Target: small ribosomal subunit protein bS18 from Nitrospirota, with the sequence MVEEQRRRVIDDTTPVDWKNVEWLRKFLTEHGRILPRRLTGNSWQRQREIARAIKRARHMALLPFGGRLNADRNRI

Starting antibody Fv, numbered sequentially along each chain: VH: QVQLVQSGAEVKKPGASVKVSCKASGYNFEDSLIHWVRQAPGQGLEWMGRIIINLNKTKYAPRLQDRVTMTRDTSTSTVYMELSSLRSEDTAVYYCARNFFTPMDYWGQGTTVTVSS VL: DVVMTQSPLSLPVTLGQPASISCKSSQSLEDDTGDYMLNWFQQRPGQSPRRLIYEASERSSGVPDRFSGSGSGTDFTLKISRVEAEDVGVYYCMQNLVAVYTFGQGTRLEIK

All structures and changes in binding described here were computed, and none was measured.

## Mutant 1: heavy Leu55Ile

Heavy Leu55, which lay against target Leu62 from CDR-H2, was changed to isoleucine. Predicted binding was essentially unchanged, and the starting sequence remained the working design. Isoleucine only grazed target Leu62, suggesting that this contact contributed little.

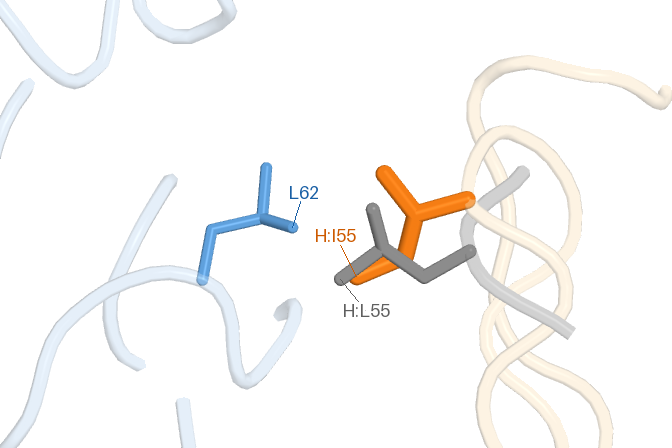
Heavy Leu55Ile beside target Leu62, with the old side chain in gray, the new one in orange and the target in blue. Dashes in these pictures mark polar contacts in a single prediction; some don't hold up in repeat predictions, and the text doesn't count them.

## Mutant 2: light Thr33Trp

Light Thr33Trp enlarged a CDR-L1 residue that had brushed target Ile34 and Lys55. The mutant scored below the working design and was dropped. It could not be placed reliably on the target, so no contacts were available to explain the loss.

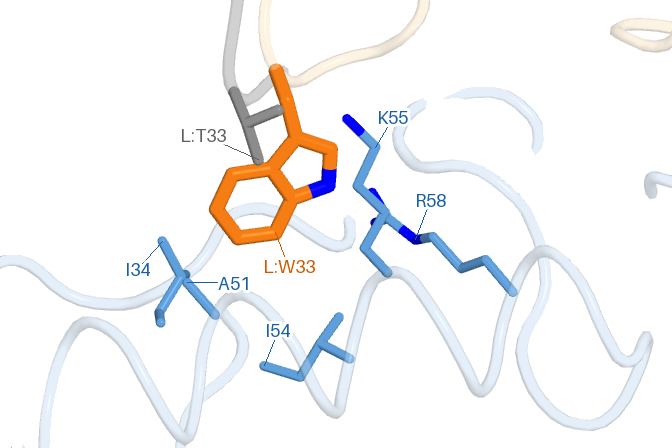
Light Thr33Trp with target Ile34, Lys55 and Arg58.

## Mutant 3: heavy Asn54Phe

In CDR-H2, phenylalanine replaced heavy Asn54, which had only just reached target Leu62. This gave a predicted gain, and the mutant became the working design. The ring lay against target Trp18, Lys19 and Leu62, probably covering nonpolar surface that the small amide had left exposed. That apparently outweighed the loss of packing by heavy Leu55 and of hydrogen bonds from light Asp32 and Asn96.

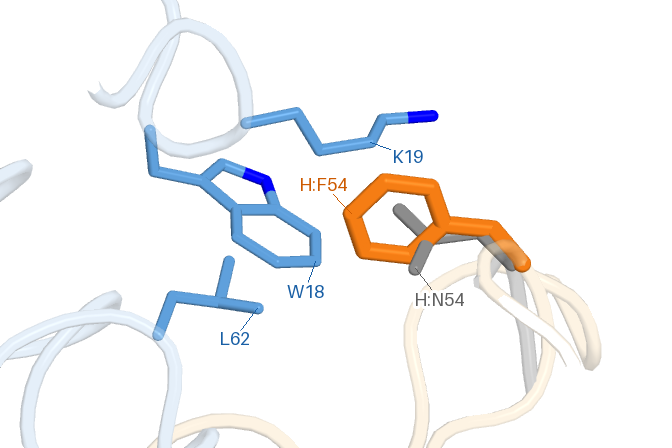
Heavy Asn54Phe with target Trp18, Lys19 and Leu62, the old binder overlaid on the new pose.

## Mutant 4: heavy Asn99Gln

Heavy Asn99Gln lengthened a CDR-H3 side chain that had hydrogen-bonded to the backbone of target His59. The mutant was expected to be a weaker binder and was not kept. Its pose was uncertain, but the extra methylene may have carried the amide out of bonding position.

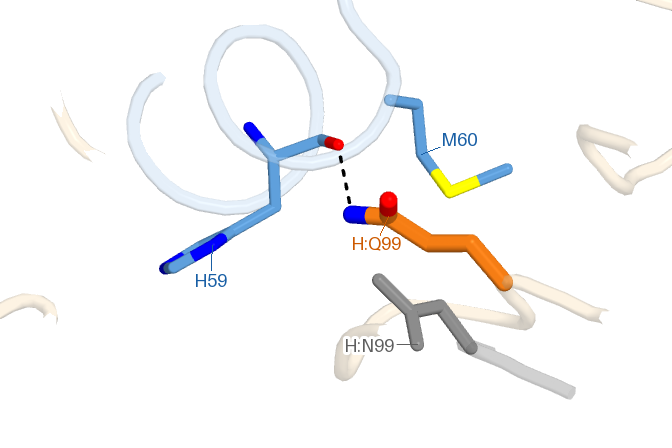
Heavy Asn99Gln near target His59 and Met60.

## Mutant 5: light Leu97Phe

Light Leu97 in CDR-L3, which rested on target Phe65, was changed to phenylalanine. The predicted gain was large, and the substitution was carried forward. The new ring also met target Phe65, while light Asn96 regained its hydrogen bond to target His59 and light Asp32 lost contact with target Gly66. A broad aromatic face probably fitted the target's ring better than branched leucine had.

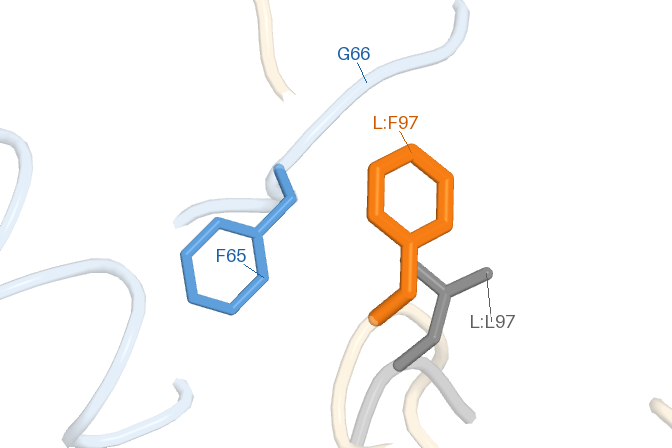
Light Leu97Phe with target Phe65 and Gly66.

## Mutant 6: heavy Ser32Thr

Heavy Ser32Thr added a methyl group to a CDR-H1 residue at the edge of target Met60. The mutant scored about level with the working design, which was retained. Threonine made the same marginal contact, so the methyl probably buried little.

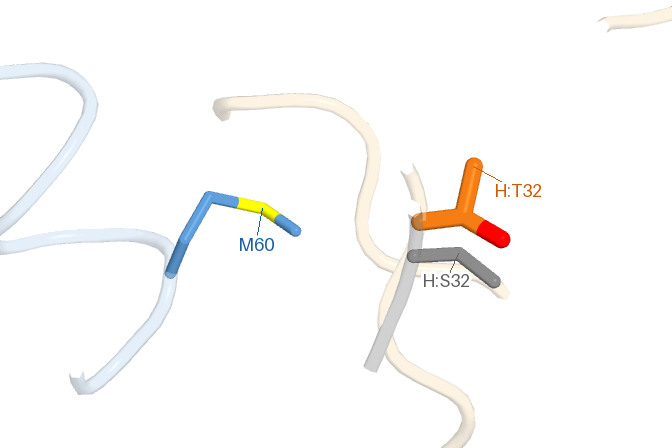
Heavy Ser32Thr beside target Met60.

## Mutant 7: light Thr33Ile, Asn96Thr and Phe97Leu

Of the three light residues replaced, Thr33 had skimmed target Ile34 and Lys55, Asn96 had hydrogen-bonded to target His59, and Phe97 had covered target Phe65. A large predicted loss followed, and the set was discarded. Light Ile33 settled against target Ile34, but light Thr96 lacked the hydrogen bond, and heavy Phe101 left target Trp18 and Met60. Light Leu97 still met target Phe65, although mutant 5 suggested that this reversion accounted for part of the loss.

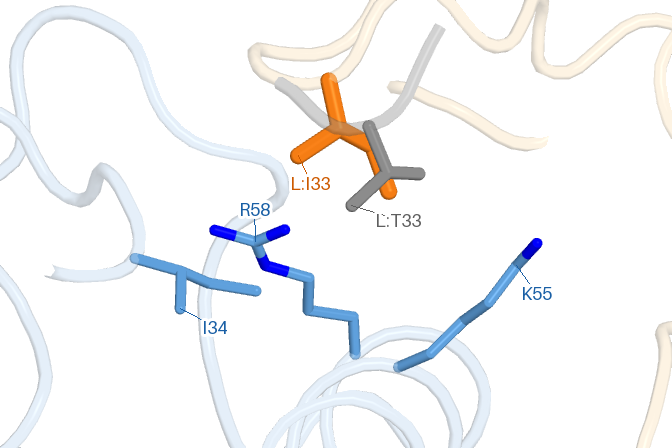
Light Thr33Ile with target Ile34, Lys55 and Arg58.

## Mutant 8: heavy Asp31Trp, Leu33Trp and Phe101Leu

Before these substitutions, heavy Asp31 touched target Trp18 and formed a salt bridge with target Lys19. Heavy Leu33 sat on target Met60, and heavy Phe101 spanned target Trp18, Arg56 and Met60. The mutant scored far below the working design and was rejected.

Heavy Trp31 met target Trp18 and Met60 without the salt bridge, and all three new residues contacted target His59. The pose shifted, and heavy Phe54 lost target Trp18 and Lys19. Two tryptophans may have overfilled CDR-H1, though neither was tested alone.

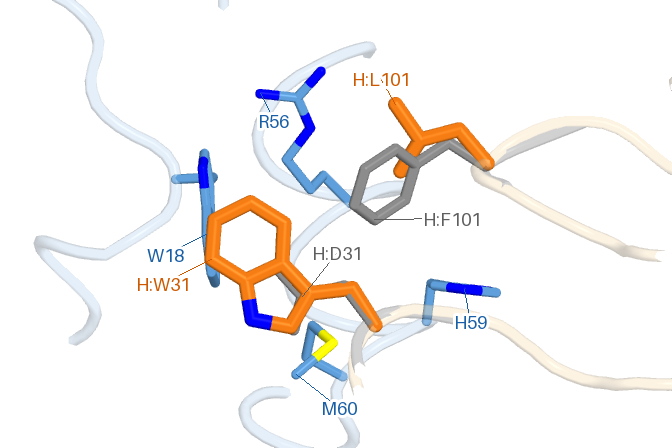
Heavy Asp31Trp and Phe101Leu with target Trp18, Arg56, His59 and Met60, the old binder overlaid on the new pose.

## Mutant 9: heavy Asp31Glu and Asn99Phe, light Met37Tyr

Here heavy Asp31 had engaged target Trp18 and Lys19, heavy Asn99 the backbone of target His59, and light Met37 target Phe65. Replacing them gave a predicted loss, so the working design stood. Heavy Glu31 added a salt bridge to target Arg56, and both new rings pressed against target His59. However, the binder shifted, and heavy Phe54 and Phe101 lost some packing. Crowding at target His59 and removal of the heavy Asn99 hydrogen bond were both plausible causes.

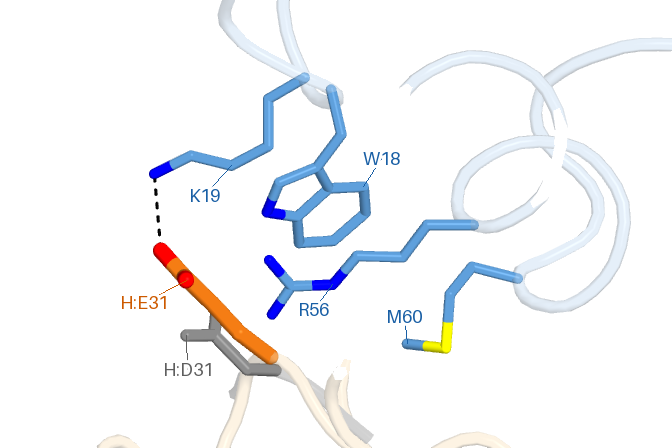
Heavy Asp31Glu with target Trp18, Lys19, Arg56 and Met60.

## Mutant 10: heavy Phe101Ile

Heavy Phe101Ile removed the CDR-H3 ring that had lain across target Trp18, Arg56 and Met60. Predicted binding hardly moved, and the substitution was not adopted. Isoleucine kept only target Arg56, to which the backbone of heavy Phe100 now hydrogen-bonded. Either that bond compensated or the ring's other contacts were worth little.

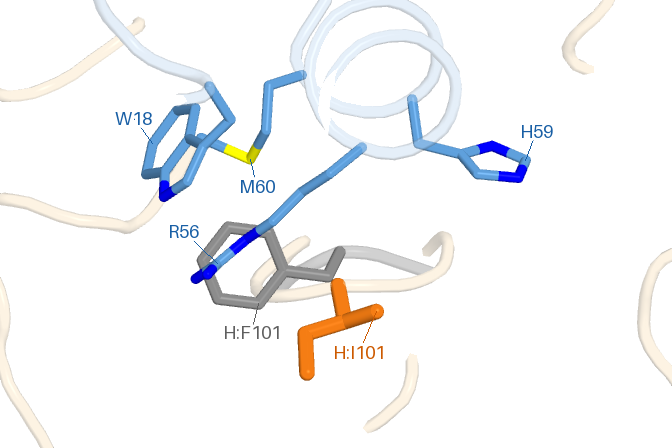
Heavy Phe101Ile among target Trp18, Arg56, His59 and Met60.

## Mutant 11: heavy Phe54Ile and Lys57Trp, light Thr33Met

In the working design, heavy Phe54 covered target Trp18, Lys19 and Leu62, heavy Lys57 leaned on target Ile76, and light Thr33 grazed target Ile34 and Lys55. The triple mutant was expected to be a weaker binder and was set aside. Heavy Trp57 lay along target Arg73 to Arg75 and light Met33 reached target Ile34, Ala51 and Lys55, but heavy Ile54 found no lasting contact. The added packing probably failed to make up for the ring that had helped in mutant 3.

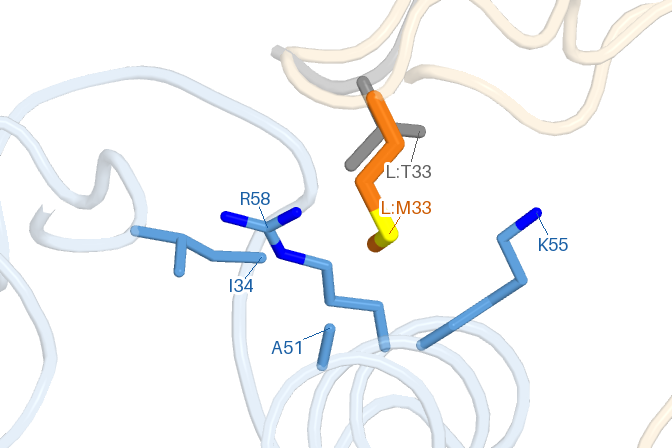
Light Thr33Met with target Ile34, Ala51, Lys55 and Arg58.

## Mutant 12: heavy Leu33Gln

Heavy Leu33Gln put a polar amide where leucine had rested on target Met60. It scored below the working design, and leucine stayed. Glutamine hydrogen-bonded to the backbone of target His59, while heavy Asn99 and light Asn96 lost their bonds to that residue. It seemed to give up hydrophobic packing only to disturb existing polar contacts.

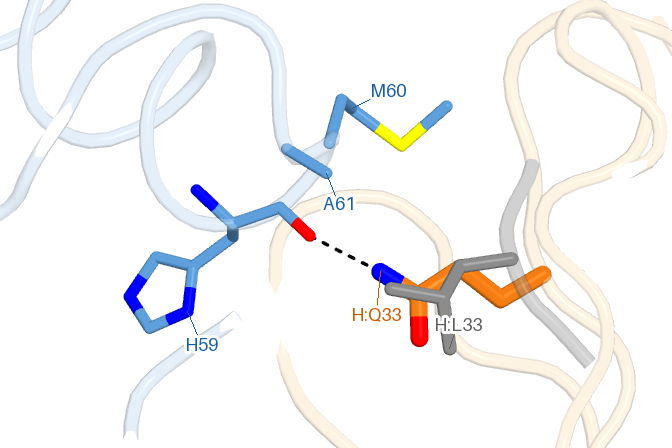
Heavy Leu33Gln near target His59, Met60 and Ala61.

## Mutant 13: heavy Lys59Asn, light Asn96Trp and Tyr101Leu

Heavy Lys59 had no consistent target partner, whereas light Asn96 hydrogen-bonded to target His59 and light Tyr101 brushed it. Changing all three brought no clear predicted gain or loss, and none was kept. Light Trp96 lay against target His59 and Phe65, perhaps trading a hydrogen bond for packing of similar value. The other new residues made little or no contact.

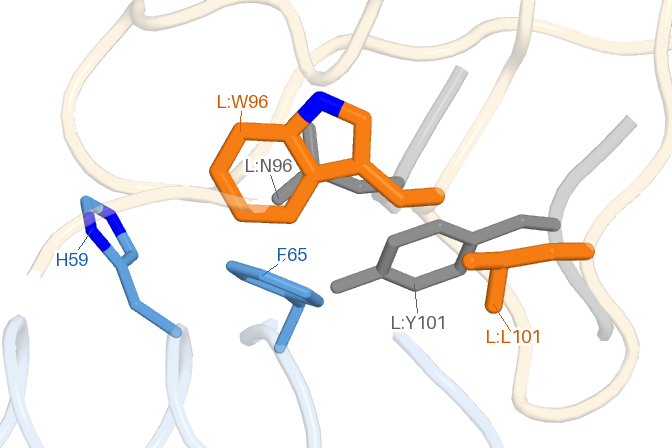
Light Asn96Trp and Tyr101Leu with target His59 and Phe65.

## Mutant 14: heavy Ile52Leu and Phe101Tyr, light Asp32Tyr

Heavy Ile52 had contacted target Ala61 and Leu62, and heavy Phe101 target Trp18, Arg56 and Met60. Light Asp32 had touched target Arg33, hydrogen-bonded to the target Ile34 backbone and formed a salt bridge with target Arg58. The mutant scored above the working design and replaced it.

Light Tyr32 nestled among target His31, Gly32, Arg58 and Phe65 to Gly67. Its side chain hydrogen-bonded to the backbone of target Gly66 and Gly67, and its own backbone to target Arg33 and Phe65. Heavy Leu52 met target Met60 and Leu62. Heavy Tyr101 kept only target Arg56, which gained bonds to the backbones of heavy Asp31 and Phe100. Light Tyr32 was a plausible contributor, since glycines let a ring approach the main chain closely, but no mutant isolated its share.

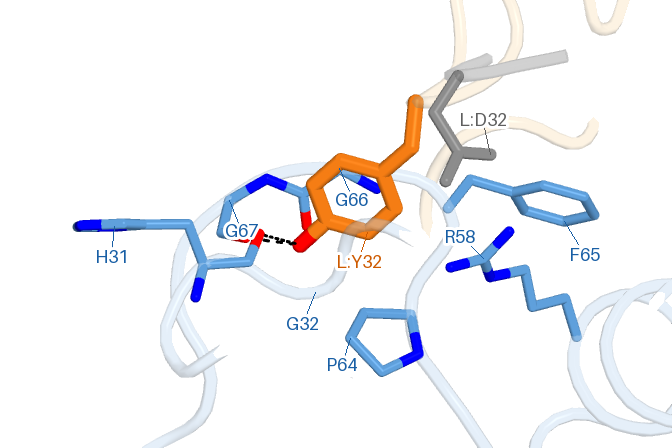
Light Asp32Tyr with target His31, Gly32, Arg58 and Pro64 to Gly67.

## Mutant 15: heavy Leu33Phe and Phe100Trp, light Tyr32Leu

These substitutions replaced heavy Leu33 on target Met60, heavy Phe100 on target Arg56, and light Tyr32 between the target loops around Gly32 and Gly66. The result was expected to be a much weaker binder and was abandoned. No dependable pose emerged. Losing the tyrosine's ring and hydroxyl may have mattered, as may the added heavy-chain bulk.

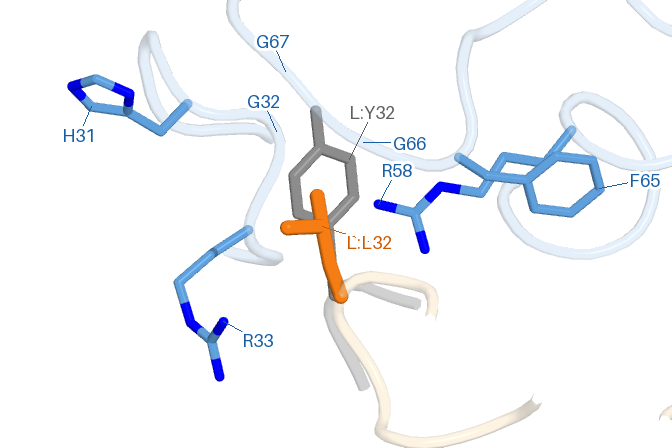
Light Tyr32Leu with target His31 to Arg33, Arg58 and Phe65 to Gly67.

## Mutant 16: heavy Asp31Asn

Heavy Asp31Asn neutralized a residue that had paired with target Lys19, touched target Trp18 and bonded through its backbone to target Arg56. Predicted binding stayed about the same, and aspartate was retained. Asparagine kept these partners, with a hydrogen bond replacing the salt bridge, so the charge appeared dispensable.

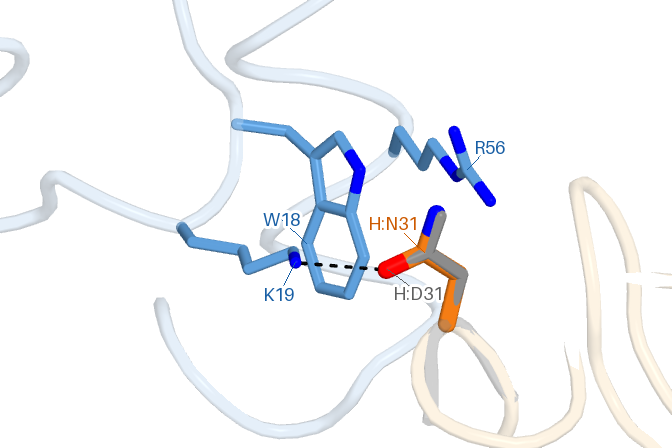
Heavy Asp31Asn with target Trp18, Lys19 and Arg56.

## What the predictions favored

The best design overall was mutant 14: VH: QVQLVQSGAEVKKPGASVKVSCKASGYNFEDSLIHWVRQAPGQGLEWMGRILIFLNKTKYAPRLQDRVTMTRDTSTSTVYMELSSLRSEDTAVYYCARNFYTPMDYWGQGTTVTVSS VL: DVVMTQSPLSLPVTLGQPASISCKSSQSLEDYTGDYMLNWFQQRPGQSPRRLIYEASERSSGVPDRFSGSGSGTDFTLKISRVEAEDVGVYYCMQNFVAVYTFGQGTRLEIK

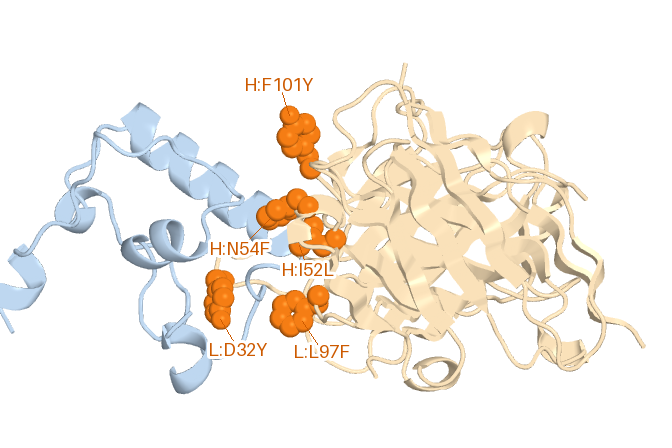
The final complex, with the target in pale blue, the binder in pale orange and side chains that differ from the start as orange spheres.

This design carried heavy Ile52Leu, Asn54Phe and Phe101Tyr with light Asp32Tyr and Leu97Phe. It was expected to be a much stronger binder than the start, although its interface was modelled with only moderate confidence.

The predictions most clearly favored aromatic rings at light 97, against target Phe65, and at heavy 54, over target Trp18, Lys19 and Leu62. Tyrosine at light 32, beside target Gly66 and Gly67, was supported only by combined substitutions. Around target His59 and Met60, the preference was for a short amide at heavy 99 and nonpolar leucine at heavy 33. Light Asp35 and Glu55 paired with target Lys55 but were never varied, while heavy 31, 32, 55 and 101 tolerated modest changes.

The predictions argued against glutamine at heavy 33 or 99, tryptophan at light 33, and adding several bulky residues at once near target His59. They also favored keeping the rings at heavy 54 and light 97 over exchanging them for new contacts elsewhere.